Design review of a minibinder against a YlxP-like protein from Chloroflexota

The starting design was a 71-residue, four-helix minibinder modelled against a beta-sheet face of this target, whose sequence may represent one domain of the protein. Every structure, gain, loss and neutral effect described here was a computational estimate rather than a measurement.

Target sequence: MFVATCVITLELEGVRSLKEKRSIVKSVITRLQREFNLSVAEVDRQDAWGTAVIGLAAVGNDKAHLHRLLEKSVAWVESQRPDAPIADYSIEFL

Starting design: QSFLDAANFPSEEAMFEFVAQIAGKIVPFDPEFAERVVRELLAQKYEDSPEFESKVEAVLERARELAEERQ

This is the structural model for those sequences.
Amino acid sequence: MFVATCVITLELEGVRSLKEKRSIVKSVITRLQREFNLSVAEVDRQDAWGTAVIGLAAVGNDKAHLHRLLEKSVAWVESQRPDAPIADYSIEFL
Amino acid sequence: QSFLDAANFPSEEAMFEFVAQIAGKIVPFDPEFAERVVRELLAQKYEDSPEFESKVEAVLERARELAEERQ
């Protein structure tokens, strides 16, 4: 078995409060968990309203599958949240 | 790079829950690998802590609970 991790940095354009940011981030986290069965959390910059840093982890028996799963997760966020464009992401294996 | 070493969770409990969720997906299939994953991830922040072993065991116990709730 393998564990793959991904860190996604979102730019939250037009967000004007931490309350608004938290709503967006909660929605992204919940939908990622549901759609891709991932472990998901906010892992940095919790006090910044214009940026969100989301950590993902996936478990499986095939590295190539896990890499594709995380790439699909990233693409899915970008397609579902055009108001929160992805500034950067990285994928690593444990 | 070290995922948890760079991360800033809002609390120790939030980090433990995240690690337990990962390990909980492993425990039903490979409990030895689940322990290695927990140790590797927690070592990034706690390897020199006198409480490292108790933290590992707490996270693994939580991981087993999560695995059982999944049924």

From binder helix 1, Phe3 rested on target Thr5, Val7 and Gly55, Asn8 hydrogen-bonded to target Val43, Asp44 and Gln46, and Phe9 lay against Val43. From helix 2, Phe18 covered target Ser39, Val40 and Ala41, Ile22 met Val3 and Ala57, Lys25 hydrogen-bonded to Asn37, and both Lys25 and Ile26 touched Val59. Binder Phe29, Phe33 and Val37 gathered around target Met1 and Val3, while Leu41 reached target Leu94. Each step mutated the binder and was compared with the template, meaning the best design so far.

Step 1. F3Y+F18H+V37W was predicted to be very harmful. No reliable binding pose emerged, and the template was kept. The original side chains had all made nonpolar contacts, with target Thr5, Val7 and Gly55, with Ser39 to Ala41, and with Val3, respectively. Added polarity at the first two sites or tryptophan's bulk at the third could have been responsible.

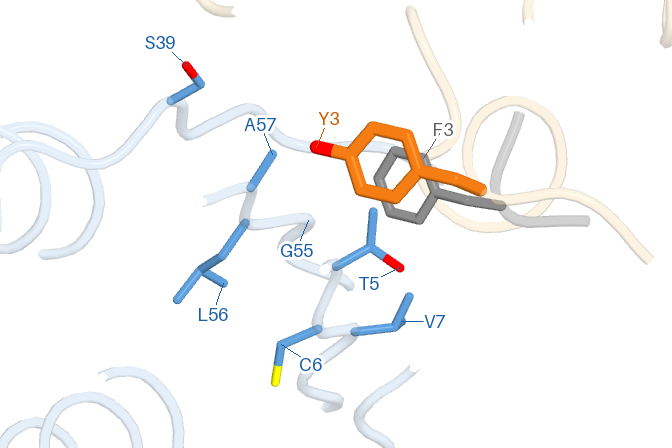
F3Y overlaid on the template's pose near target Thr5, Val7 and Gly55, with the old side chain gray, the new one orange and target residues blue. The close-ups each come from a single predicted structure, whose polar contacts are dashed; the description keeps to bonds found in a majority of the models.

Step 2. P10M+E57K was predicted to be helpful and became the template. Binder Pro10, in a loop, had only grazed target Glu42 and Gln46, whereas Met10 settled against Val43. Binder Asn8 lost its contacts with Val43 and Asp44, but Ala6 gained Val43, Phe9 gained Asp44 and Leu4 gained target Leu94. Position 57, in helix 4, had no lasting target contact either way. A flexible, nonpolar methionine covering valine was the likelier explanation, although neither mutation was tested alone.

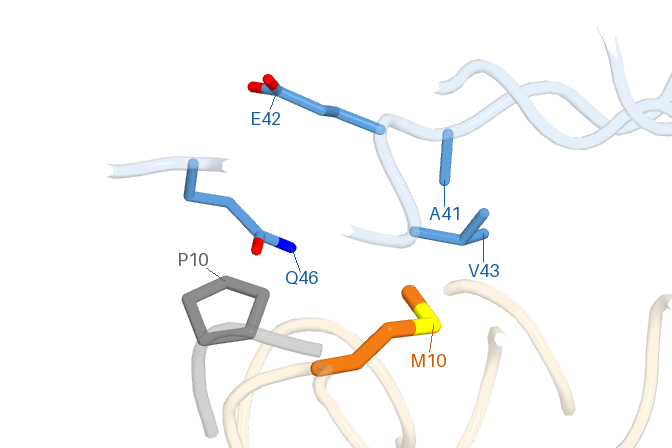
P10M beside target Ala41, Glu42, Val43 and Gln46.

Step 3. Q1F+A7Q+D30L was predicted to be strongly harmful and was dropped. The model could not place this binder with confidence. Binder Gln1 had hydrogen-bonded to target Asp44, which a phenylalanine side chain cannot do, while Ala7 and Asp30 had only brushed target Val43 and Met1. The missing bond was one possible cause.

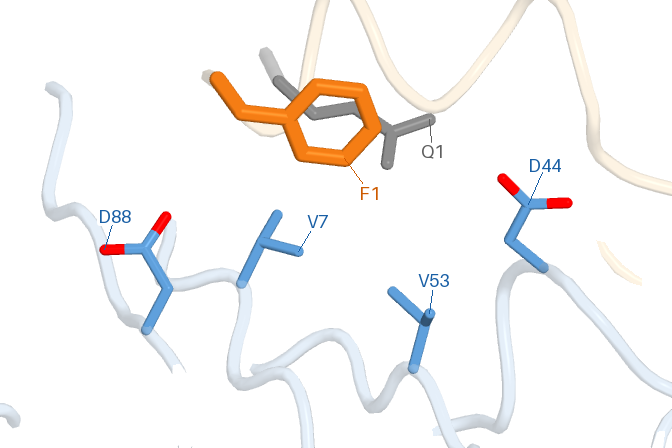
Q1F with target Val7, Asp44 and Val53.

Step 4. F3R was predicted to be very harmful by itself and was discarded. Binder Phe3 had covered target Thr5, Val7 and Gly55, and with arginine there was no dependable pose. Glycine's lack of a side chain leaves room for a ring to lie against a sheet, and this largely nonpolar patch probably offered a buried charge little compensation.

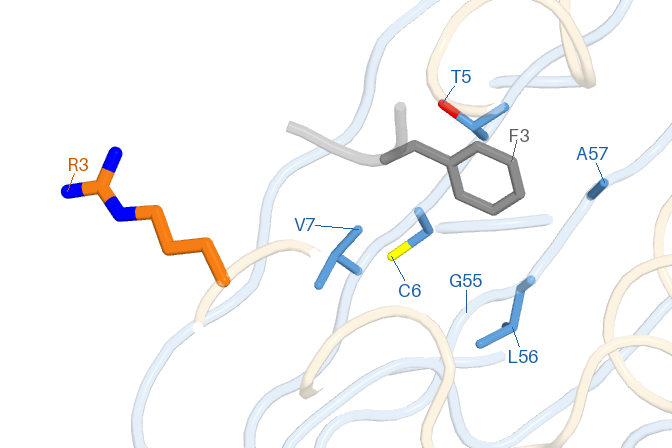
F3R overlaid on the template's pose near target Thr5, Val7 and Gly55.

Step 5. For S2D+L4F+I22L, the predicted effect was severely harmful, so the template stood. The pose again became uncertain. Binder Ser2 had been marginally close to target Val7 and Glu92, Leu4 had touched Leu94, and Ile22 had touched Ala57. Aspartate may have been repelled by Glu92, or the reshaped nonpolar side chains may have fitted poorly.

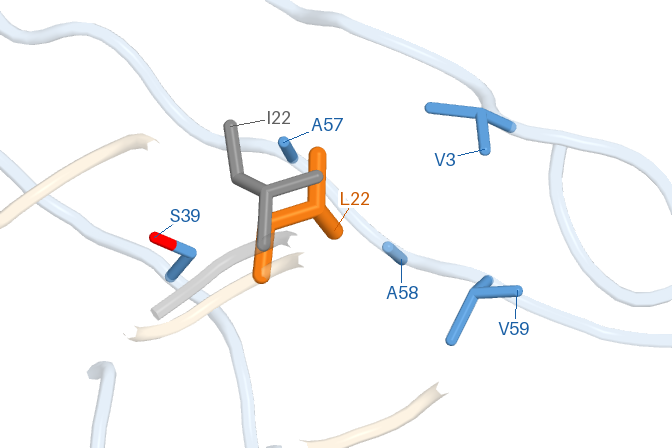
I22L near target Val3, Ala57 and Val59.

Step 6. E51K was predicted to be harmless, making about no difference, and was not adopted. Neither glutamate nor lysine at this helix 4 position held a contact with the target, consistent with a charge reversal away from the interface mattering little.

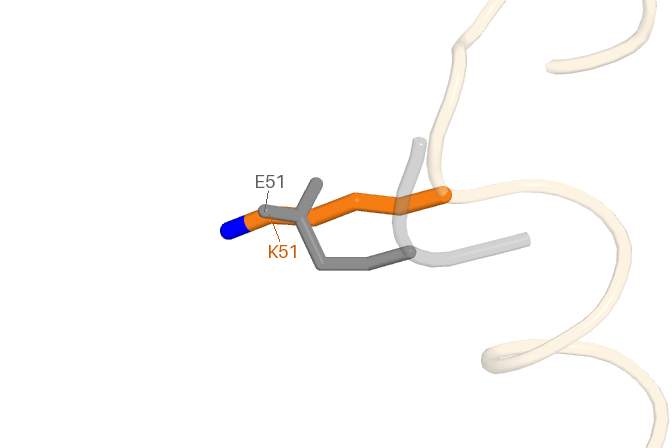
E51K, with no target residue close enough to draw.

Step 7. The pair F29E+D30G was predicted to be highly harmful and was set aside. Binder Glu29 still touched target Met1, as Phe29 had, while Gly30 lost the faint contact Asp30 had made with it. The backbone of binder Gln1 gained a hydrogen bond to target Ser90. A carboxylate was probably a poor substitute for a ring against methionine, though glycine may also have loosened the loop.

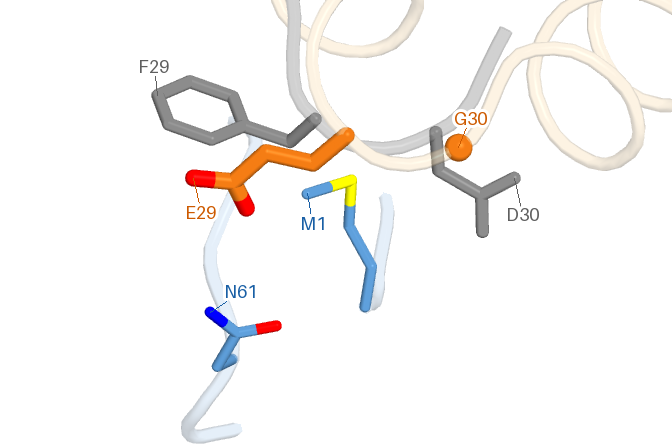
F29E+D30G near target Met1 and Asn61.

Step 8. M10K+E12P+V37I was predicted to be harmful and was not kept. Binder Lys10 gave up methionine's contact with target Val43 and only skimmed Gln46. The rearrangement of step 2 reversed: binder Asn8 regained its hydrogen bonds, while Leu4, Ala6 and Phe9 lost their added contacts. Binder Ile37 still met target Val3, and position 12 stayed off the interface. This supported a role for Met10, without excluding effects from the other two mutations.

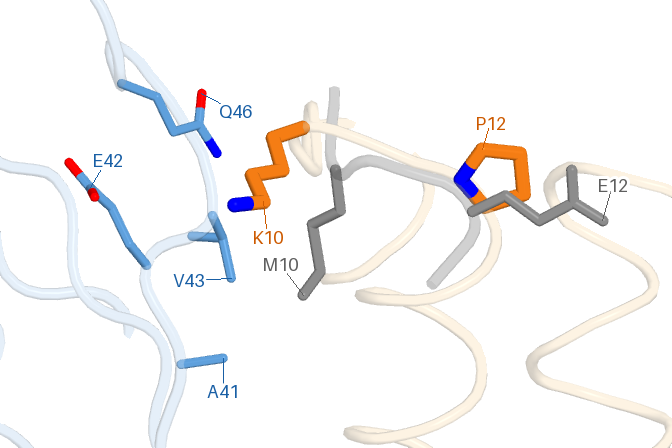
M10K+E12P with target Glu42, Val43 and Gln46.

Step 9. K25N+F29V+F33P was predicted to be very harmful, leaving the template unchanged. Binder Asn25 kept target Val59 but lost lysine's hydrogen bond to Asn37. Val29 hardly reached target Met1, and Pro33 lost the contacts Phe33 had made with Met1, Phe2 and Val3. Binder Phe3 also left target Gly55, while Phe18 gained Gly55 and Ala57 and the Gln1 backbone bonded to Ser90. Removing two rings probably uncovered the target's N-terminal patch, and proline may have disturbed helix 3.

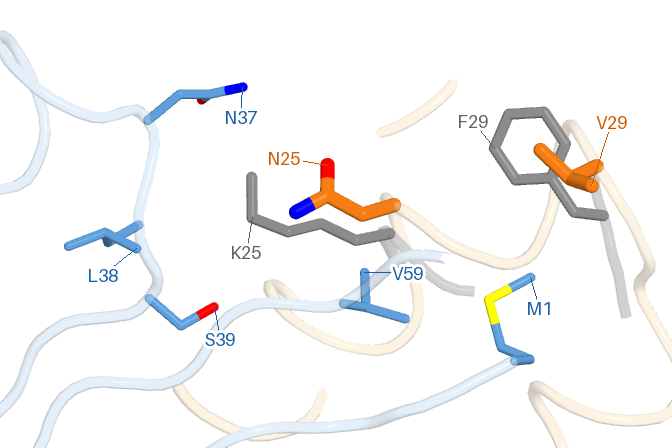
K25N+F29V near target Met1, Asn37 and Val59.

Step 10. F29Y+E40R+E47K was predicted to be helpful, and all three mutations entered the template. Binder Tyr29 preserved the aromatic contact with target Met1. In helix 3, Arg40 reached target Leu94, where Glu40 had made no lasting contact, and loop position 47 remained off the interface. Arginine's long side chain can lie against leucine, and its charge might suit the end of the target chain, but the individual contributions were not separated.

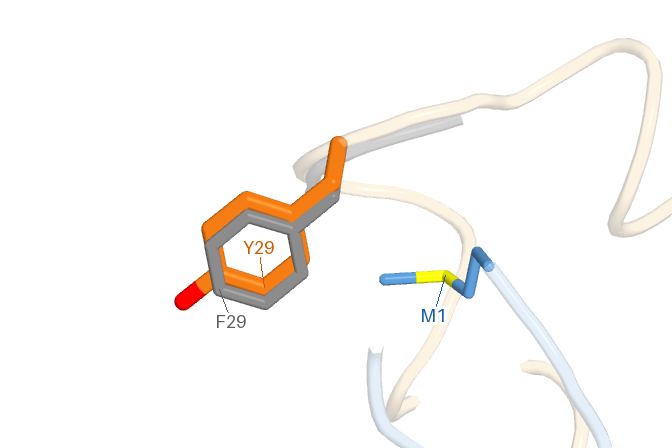
F29Y beside target Met1.

Step 11. Predicted to be helpful, D5E+G24S was also carried forward. Neither position contacted the target steadily before or after, but binder Lys25 gained a hydrogen bond to the backbone of target Asn37. Glutamate and serine generally suit helices better than aspartate and glycine, so steadier helices 1 and 2 were a plausible explanation.

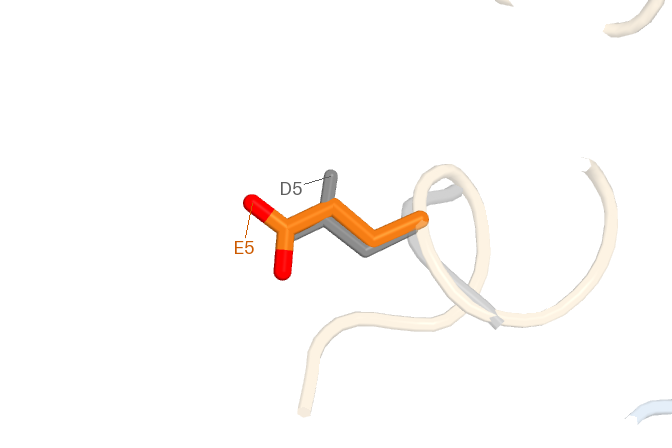
D5E, with no target residue within drawing range.

Step 12. The single mutation M15L was predicted to be helpful and joined the template. This helix 2 position had no persistent target contact as either methionine or leucine, so the contacts did not explain the gain.

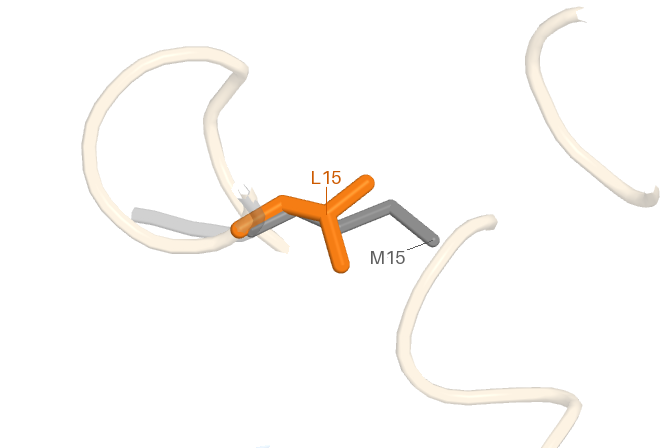
M15L, with no target residue near enough to show.

Step 13. A6V+S54Q was predicted to be harmful and was dropped. Binder Ala6 had touched target Val43, and Val6 added Val7, while position 54 stayed off the interface. The hydrogen bonds from binder Gln1 to target Asp44 and from Lys25 to Asn37 were lost, as was Phe3's contact with Gly55. Instead, the Gln1 backbone bonded to target Ser90, Phe18 reached Gly55 and Ile22 reached Val3, suggesting that the binder had shifted.

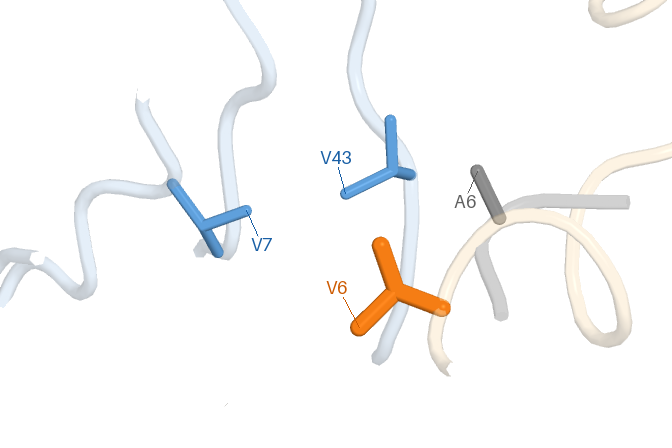
A6V with target Val7 and Val43.

Step 14. The prediction for F3Y+I26M+R40M was strongly harmful, and the template was retained. No trustworthy pose was found. Binder Phe3 had contacted target Thr5, Val7, Gly55 and Leu56, Ile26 had contacted Met1 and Val59, and Arg40 had contacted Leu94. F3Y was shared with step 1, hinting that the patch had no place for a hydroxyl, although tyrosine was never tested alone.

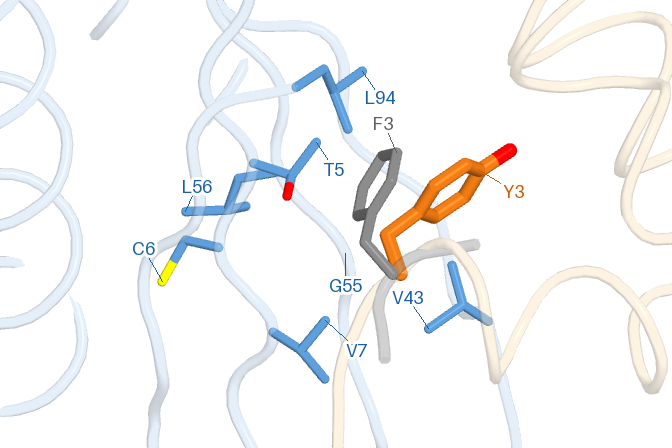
F3Y near target Thr5, Val7, Gly55 and Leu56.

Step 15. A6V+E68A was predicted to be harmful and was not adopted. Binder Val6 again added target Val7 to Val43, and position 68 made no steady contact. Binder Gln1 again traded target Asp44 for Ser90, and Phe18 replaced Phe3 at Gly55. Binder Phe33 also lost target Phe2. The repeated pattern pointed toward valine.

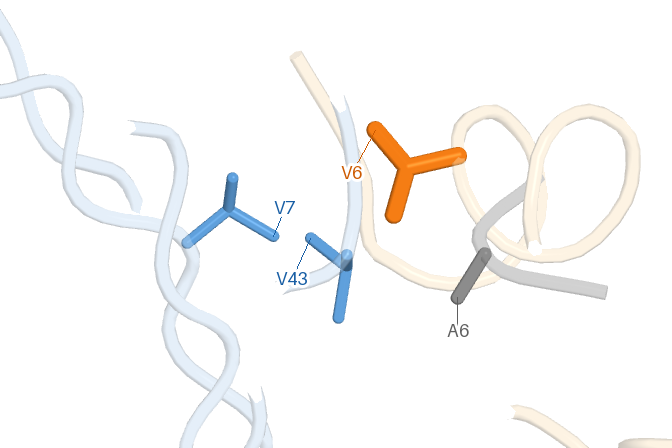
A6V beside target Val7 and Val43.

Step 16. On its own, A6V was predicted to be harmful, so alanine stayed. Binder Val6 touched target Val43 as Ala6 had, and the same exchanges recurred at Gln1 and at target Gly55. Binder Phe3 gained Val43, while Lys25 lost a hydrogen bond to Asn37. Valine alone was therefore enough to cause a predicted loss, probably because its branched side chain nudged helix 1 out of position.

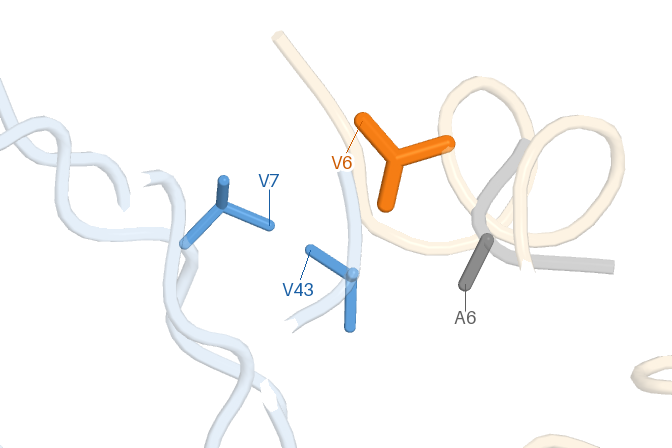
A6V shown against target Val7 and Val43.

The best design overall was the template from step 12, carrying D5E+P10M+M15L+G24S+F29Y+E40R+E47K+E57K. It was predicted to be far better than the start, with a confidently modelled interface.

Final design: QSFLEAANFMSEEALFEFVAQIASKIVPYDPEFAERVVRRLLAQKYKDSPEFESKVKAVLERARELAEERQ

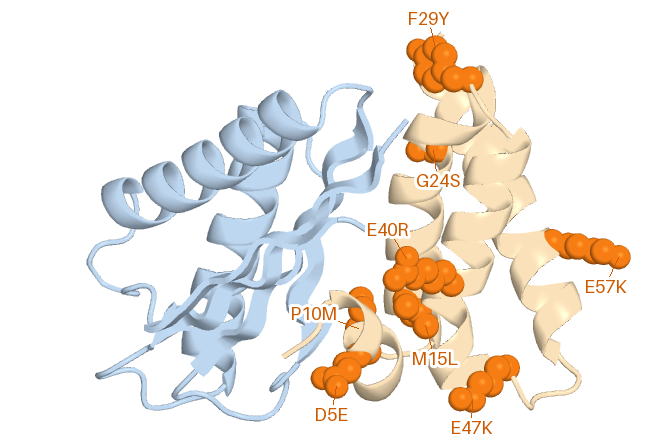
The whole final complex, with the target pale blue, the binder pale orange and side chains that differ from the start as orange spheres.

The predictions favored broad nonpolar coverage of the target's sheet. The clearest single-mutation evidence supported binder Phe3 over target Thr5, Val7, Gly55 and Leu56, and a small Ala6 against Val43. Combined mutations suggested a flexible nonpolar residue at binder position 10 for target Val43, and aromatic rings at 29 and 33 around target Met1. The best model also kept binder Phe18 on target Ser39 to Ala41, aliphatic residues at 22, 26 and 37 on Ala57, Val59 and Val3, and Leu4, Arg40 and Leu41 around Leu94. Binder Gln1 and Lys25 supplied hydrogen bonds to target Asp44 and Asn37, and Phe9 met Asp44 and Gln46. The predictions disfavored arginine at binder position 3 and valine at 6 and, less certainly, tyrosine at 3, charge at 10 or 29, and proline at 33.